Mutating a nanobody against an EthD domain-containing protein

The target was an EthD domain-containing protein from an Acidimicrobiales bacterium. Its modelled binding site lay mainly across helices and neighbouring strand residues.

Target sequence: MVGPDGPAPVEGEGLGDGPVRLIAFVKRREGTTREEFLEHWRDRHGPLIRDTPGLARHIERYEQMAARPGDRSGWDGVAVQQFRSWSDFVGLLSDPAAAAMRADEEAFLDPASTKVVFTADRVVVIGDDALTSDVEMTLDEPVTPLDELSPEGGREPRERSR

Starting nanobody: QVQLQESGGGLVQAGGSLRLSCAASGSKVRNSDMGWYRQAPGKQREFVAISYLGNLFEAGSVKGRFTISRDNAKNTVYLQMNSLEPEDTAVYYCNVATPEGSYWGQGTQVTVSA

Here is the predicted structure of the unmutated complex.
């Protein structure tokens, strides 16, 4: 018997013990406007996750980043989700409360178009981690009610993905 | 409602292989998360493998020996179990999670003899 016994088992491949971070690229459900999508995401989906213990207890960090008006990528937004462990990520997926999350996603997303990337630790090449994080929260941003936004709709999703 | 048809378990000697299947039919199964869990006597159910948004994951304890795969056209998930050890003896459950709920198979006994 000469073959290598194989690499050291497991820790260097796939999911490890440390934080699990994923980045989800999402498209709105066919038949919804951009404004309807953003309102539902911010005002219904986010609070659903935050206020449901079977969902929230698994999640260390959840951020929503809407595509800017005029973006031409074909995506409507990006969610960043971080879990303290692989067990927490799988725990979210298998929690009985996750059915409500999945059902709510169908109301404003196209789940089949969603694509996810699981990322390694972040490396900051330029910048200061704290440099701009508080500016948007303290600025007097225009209060643009979503019902007042002009339809920049007509941007056709070019493809559906998960 | 979702119905699950599990198959592929049985008795095998250590070092052997088995392949489990779980076919799902019913409402919203094409966009479901599908996976495998197991429960050994006297232990809590533990995660084995899952198919999530086109990504396939195996638990660390079985990685390299067990492989999950999914046939989306048939809404069927498979678990190929190689290099089986007596510690793999358990009832293996298929799970299918949809927007309507989480559905579990009846369980398939896998017994690995020394």
């Amino acid at each position: 018997m000469v073959g290598p016994d194989g690499p050291a088992p497991v820790e260097g491949e796939g999911l490890g013990d440390g934080p699990v971070r994923l980045i989800a690229f999402v498209k709105r459900r066919e038949g919804t406007t951009r404004e309807e999508f953003l309102e539902h995401w911010r005002d219904r989906h986010g609070p659903l996750i935050r206020d449901t213990p079977g969902l929230a207890r698994h999640i260390e960090r959840y951020e929503q980043m809407a595509a800017r008006p005029g973006d031409r990528s074909g995506w409507d937004g990006v969610a960043v989700q971080q879990f303290r462990s692989w067990s927490d990520f799988v725990g979210l997926l298998s929690d009985p409360a996750a059915a409500a999350m999945r059902a709510d996603e169908e109301a404003f997303l196209d789940p089949a178009s969603t694509k996810v990337v699981f990322t390694a630790d972040r490396v900051v090449v330029i910048g200061d981690d704290a440099l701009t994080s508080d500016v948007e929260m303290t600025l007097d941003e225009p209060v643009t009610p979503l019902d007042e936004l002009s339809p920049e709709g007509g941007r056709e999703p070019r493809e559906r993905s998960r | 409602q979702v119905q699950l048809q599990e198959s592929g378990g049985g008795l095998v000697q250590a070092g052997g292989s088995l392949r489990l299947s779980c076919a799902a039919s019913g409402s919203k199964v094409r966009n479901s998360d599908m996976g495998w869990y197991r429960q050994a006597p006297g232990k809590q159910r533990e995660f084995v493998a899952i198919s999530y948004l086109g990504n396939l994951f195996e638990a660390g304890s079985v990685k390299g020996r067990f492989t999950i795969s999914r046939d989306n056209a048939k809404n069927t998930v498979y678990l190929q179990m190689n290099s089986l050890e007596p510690e793999d003896t358990a009832v293996y459950y298929c799970n299918v999670a949809t927007p309507e709920g989480s559905y579990w198979g009846q369980g398939t006994q896998v017994t690995v003899s020394a």

Nobody measured binding here: every structure and outcome came from a structure prediction model. Numbering is sequential along each chain, with no antibody scheme applied.

At the start, the binder's CDR2 residues I50, Y52, N55 and F57 covered a hydrophobic patch formed by target W86, F89, L93 and F118. Framework Y37 and F47 met target S94 and V90, respectively. In CDR1, K28 formed a salt bridge with target E106 and D33 with target R102, while P99 in CDR3 rested on target R102, A103 and E106. Each candidate was made from the working design, meaning the best binder so far, and compared with it.

1. L53K gave a predicted gain. The CDR2 leucine had only grazed target P111, T114 and V116, whereas lysine settled against V116. Its long, flexible chain may have reached that strand more easily. The mutation was carried forward.

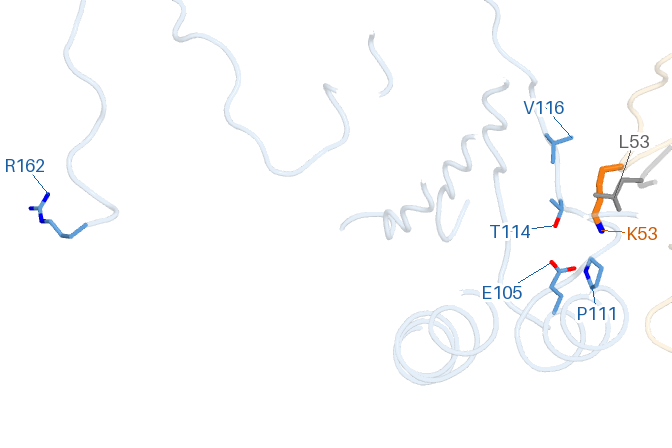
L53K near target P111, T114 and V116, with the old side chain gray, the new one orange and target residues blue. Throughout, dashed lines are the polar contacts of just the one model drawn; the text goes by what most predictions agree on, which may be fewer bonds.

2. With T98A + E100Q, computed binding went down. Both CDR3 positions stayed at the fringe, 98 near target A99 and R102 and 100 near target A99. The pose shifted and binder N31 lost packing against target A112, but the local contacts offered no clear explanation. Neither mutation was kept.

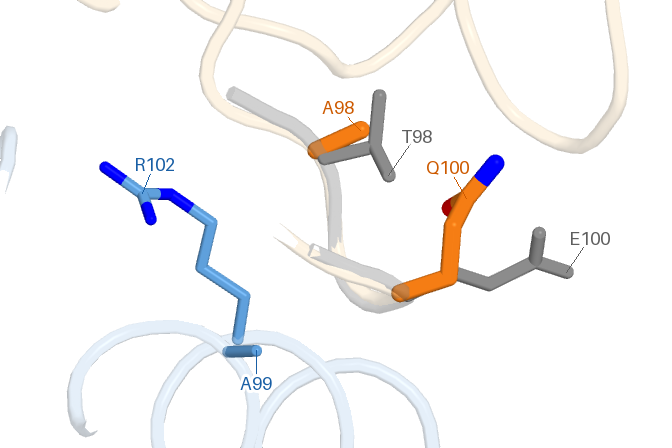
T98A + E100Q beside target A99 and R102.

3. A97G + P99S outperformed the working design in silico. Serine kept proline's contacts with target R102 and A103, and replaced packing against E106 with a hydrogen bond, which proline cannot donate. Binder position 97 still only skimmed target R102, while binder R45 and W104 gained contact with target P7. The hydrogen bond was a plausible contributor, though neither mutation was tested alone. Both were kept.

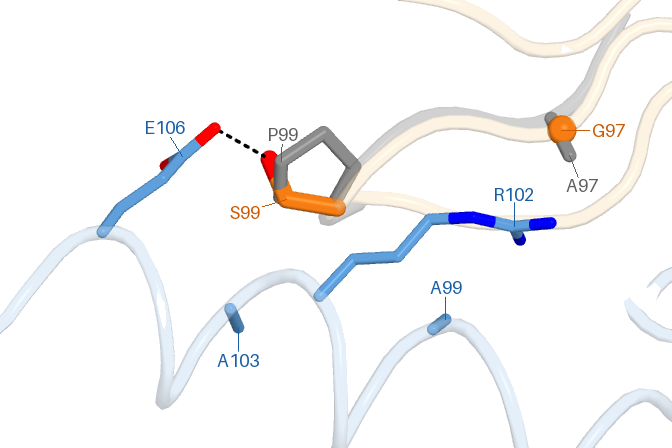
A97G + P99S with target R102, A103 and E106.

4. Y52R + S102N produced a large predicted loss. The CDR2 tyrosine had lain against target F89, L93, V116 and F118. Arginine retained only L93 and brought a positive charge close to target R102. In CDR3, asparagine gained packing with target S94 and a hydrogen bond to the D95 backbone, but lost aromatic contact and charge repulsion probably outweighed these. The pair was dropped.

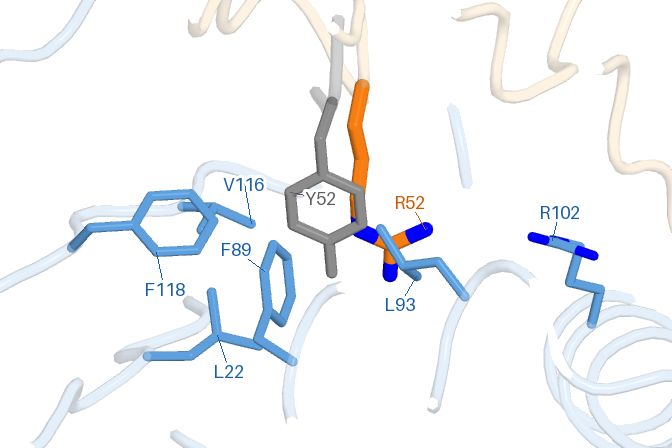
Y52R among target F89, L93, R102, V116 and F118.

5. S102R left predicted affinity about the same. Where serine had hardly reached target S94, arginine packed against it and hydrogen-bonded to the target L93 backbone. However, it also approached the like charge of the target's own R102, and the binder lost packing from I50 to target L93 and from R45 and W104 to target P7. These effects may have cancelled, and the working design stood.

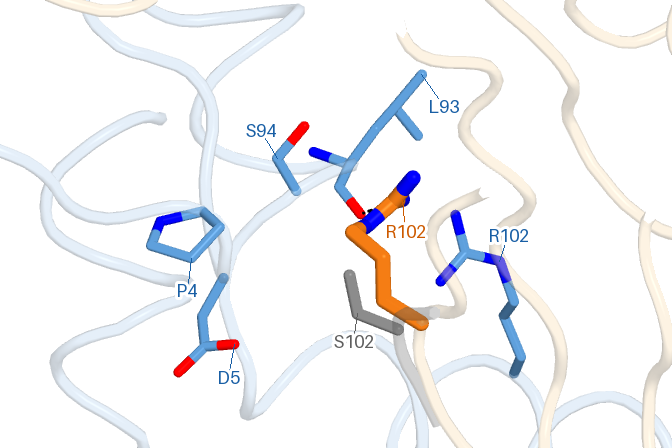
Binder S102R near target L93, S94 and R102.

6. F57Y + A59V made no appreciable difference to computed binding. Tyrosine met target W86 and F118 just as phenylalanine had, suggesting that either ring suited this CDR2 position. Valine traded alanine's faint contact with target E13 for packing against L15, with no evident net benefit. Neither was adopted.

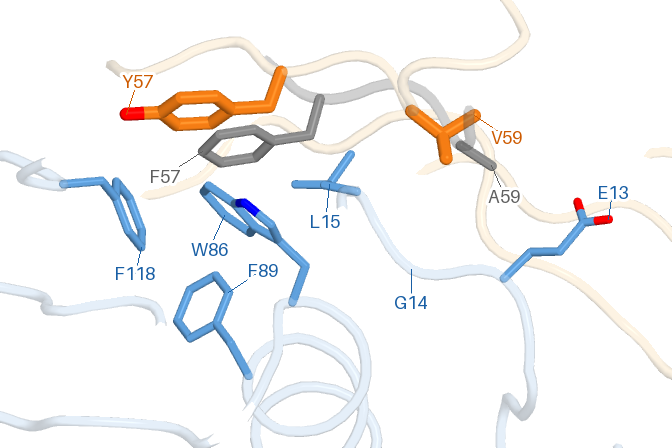
F57Y + A59V with target E13, L15, W86 and F118.

7. Predicted affinity decreased with N31Y + Y52L. In CDR1, tyrosine engaged target P111 and A112, where asparagine had only brushed A112. Leucine at 52 kept target F89, L93 and F118 but lost V116, and the binder's contacts with target P7 disappeared. Leucine may have covered the patch less fully than the aromatic ring, although the pairing left the cause uncertain. Both were discarded.

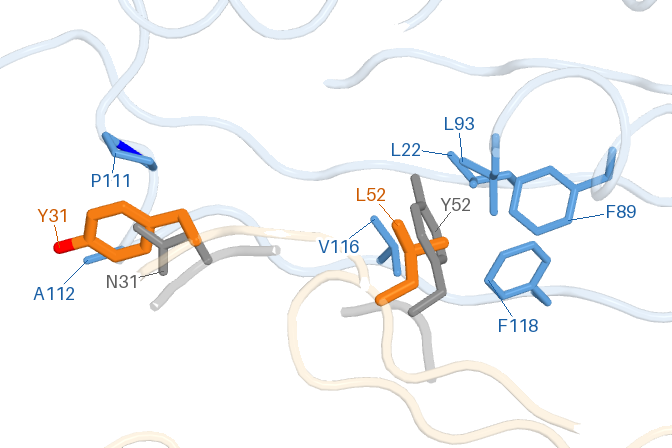
N31Y + Y52L with target F89, L93, P111, A112, V116 and F118.

8. E58D + S99N underperformed in silico. CDR2 position 58 had no stable target contact in either form. Asparagine preserved serine's contacts, including the hydrogen bond, and added packing against target E106. Elsewhere, binder K53 gained a salt bridge to target E105, N55 reached target V116 and the T98 backbone hydrogen-bonded to target R102, while I50 lost target L93. These mostly added contacts did not explain the result, and the pair was not kept.

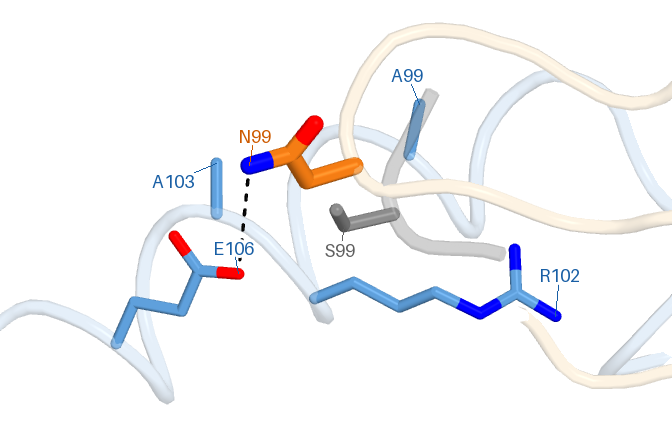
S99N beside target R102, A103 and E106.

9. N31G + T98E brought a predicted loss. Glycine gave up a marginal contact with target A112. Glutamate, like threonine, only skirted target A99 and R102, forming no salt bridge. The pose shifted, perhaps because glycine loosened CDR1, but the cause was unclear. The working design was unchanged.

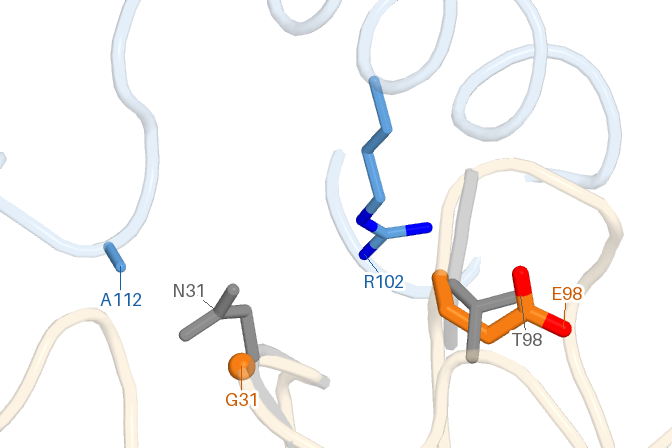
N31G + T98E with target R102 and A112.

10. Computed binding went up with N55L + S102V. In a shifted pose, CDR2 position 55 moved from target F118 to V116 and E156. Valine in CDR3 turned serine's glancing contact into packing against target S94 and P96. Nonpolar side chains apparently suited one or both sites, even though binder I50 lost target L93 and binder R45 and W104 lost target P7. Both mutations entered the working design.

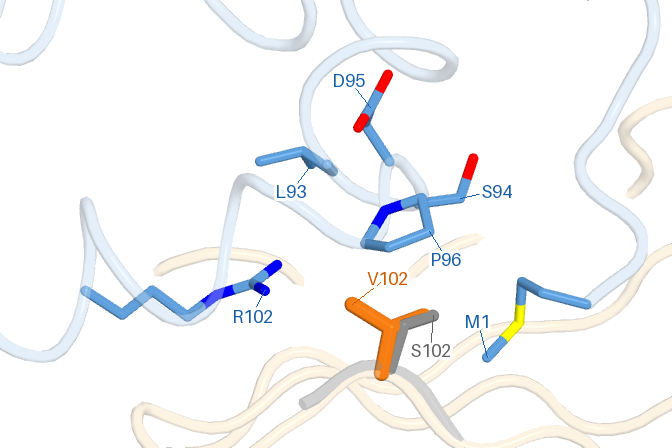
S102V near target S94 and P96, with the old binder laid onto the new pose.

11. Y52R on its own decreased predicted affinity sharply. Arginine again lost target F89, V116 and F118, kept L93 and sat near the positive R102. As the pose shifted, binder I50 regained target L93 and binder K53 lost target V116. This isolated the harm suspected in candidate 4, which probably came from placing a charge on a hydrophobic patch beside another arginine. Tyrosine stayed.

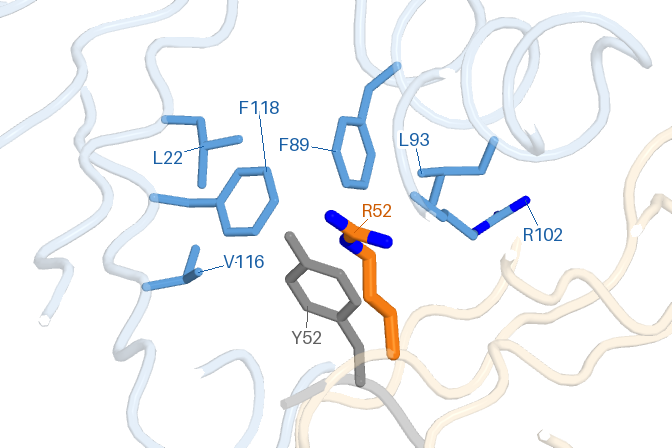
Y52R with target F89, L93, R102, V116 and F118.

12. F57V + S99H underperformed by a wide margin in silico. The nanobody adopted a different pose, with valine on target L93 instead of phenylalanine's partners W86 and F118. Histidine lay against target E106 without serine's hydrogen bond or its contacts with R102 and A103. Disturbing both regions probably undermined the original arrangement, though neither mutation could be blamed alone. The candidate was rejected.

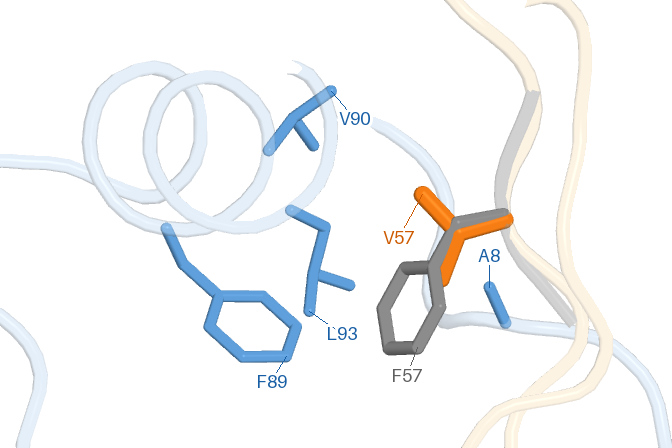
F57V near target F89, V90 and L93, with the old binder superposed on the new pose.

13. L56S + V102A lowered computed binding. CDR2 position 56 made no lasting target contact before or after. Alanine lost target P96 and scarcely reached S94, suggesting it was too short to replace valine, although an indirect effect of L56S remained possible. The pose shifted, with binder F47 losing target W86 and binder I50 regaining target L93. Neither mutation was retained.

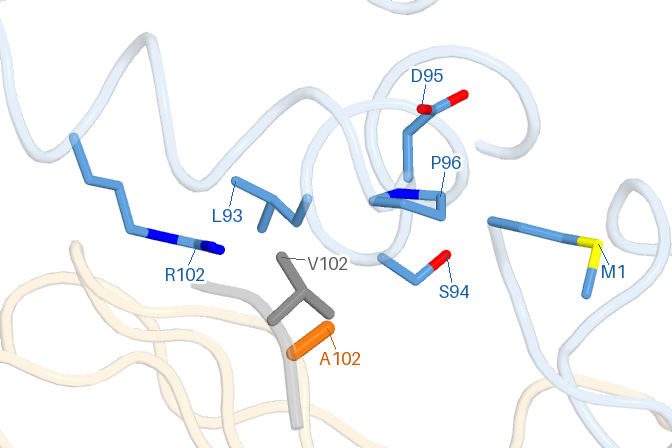
V102A beside target S94 and P96.

14. F57H + S99R resulted in a predicted loss. Arginine replaced serine's hydrogen bond to target E106 with packing and a salt bridge, but histidine held only target W86 and lost F118. The pose shifted, and binder V102 left target P96. The smaller, more polar ring or the bulkier CDR3 residue may have cost more than the salt bridge offered. The pair was set aside.

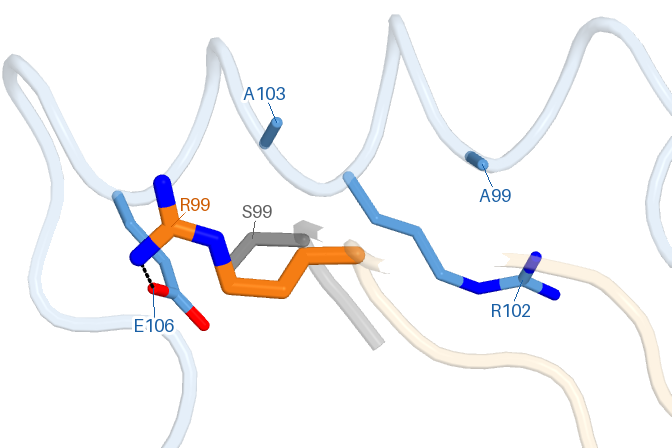
S99R with target R102, A103 and E106.

15. With G97F, predicted affinity decreased. Glycine had only grazed target R102, whereas phenylalanine pressed against L93, S94 and R102, and binder T98 gained a backbone hydrogen bond to that arginine. However, the pose shifted, binder D33 lost its salt bridge to target R102, and binder V102 lost target P96. The ring probably crowded out more useful interactions, and glycine stayed.

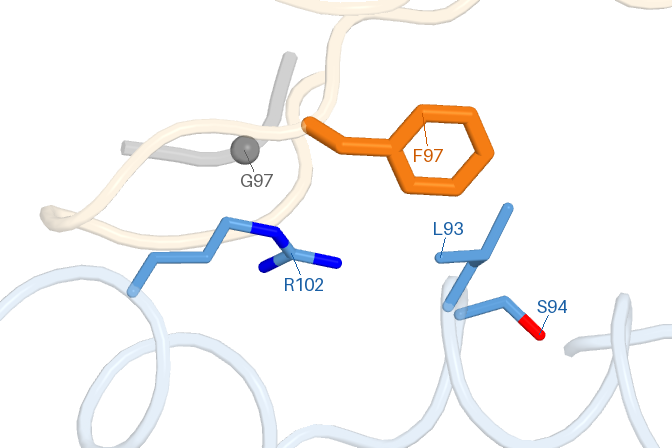
G97F near target L93, S94 and R102.

The best design was candidate 10, carrying L53K + N55L + A97G + P99S + S102V. It far outperformed the starting nanobody in silico, and its interface was predicted with confidence.

Final sequence: QVQLQESGGGLVQAGGSLRLSCAASGSKVRNSDMGWYRQAPGKQREFVAISYKGLLFEAGSVKGRFTISRDNAKNTVYLQMNSLEPEDTAVYYCNVGTSEGVYWGQGTQVTVSA

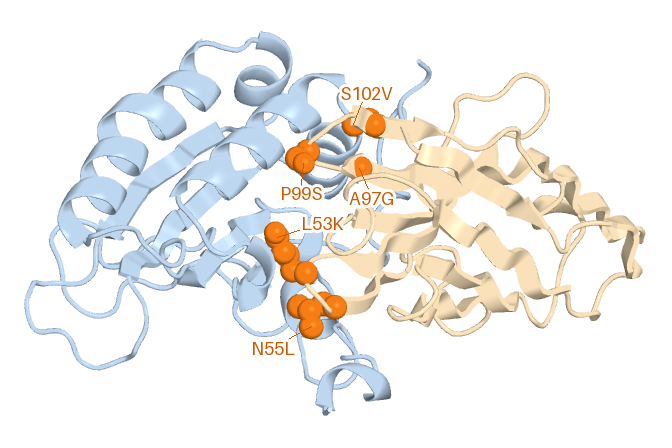
The final complex, with the target pale blue, the binder pale orange and side chains that differ from the start as orange spheres.

Overall, the predictions favored aromatic residues on the target's hydrophobic patch: binder Y52 against F89, L93, V116 and F118, phenylalanine or tyrosine at 57 against W86 and F118, and framework F47 against W86 and V90. Binder K28 and D33 supplied salt bridges to target E106 and R102, although they, like F47, were never mutated. Around these, the favored binder had K53 and L55 on target V116, a small hydrogen-bond donor at 99 facing target E106, glycine at 97, and valine at 102 against target S94 and P96. Of those five, only K53 showed its benefit alone.

The clearest things to avoid were arginine at 52 and a bulky ring at 97. Paired mutations also argued, less firmly, against shrinking 52, 57 or 102 and against enlarging 99. Extra contacts alone did not guarantee a predicted gain.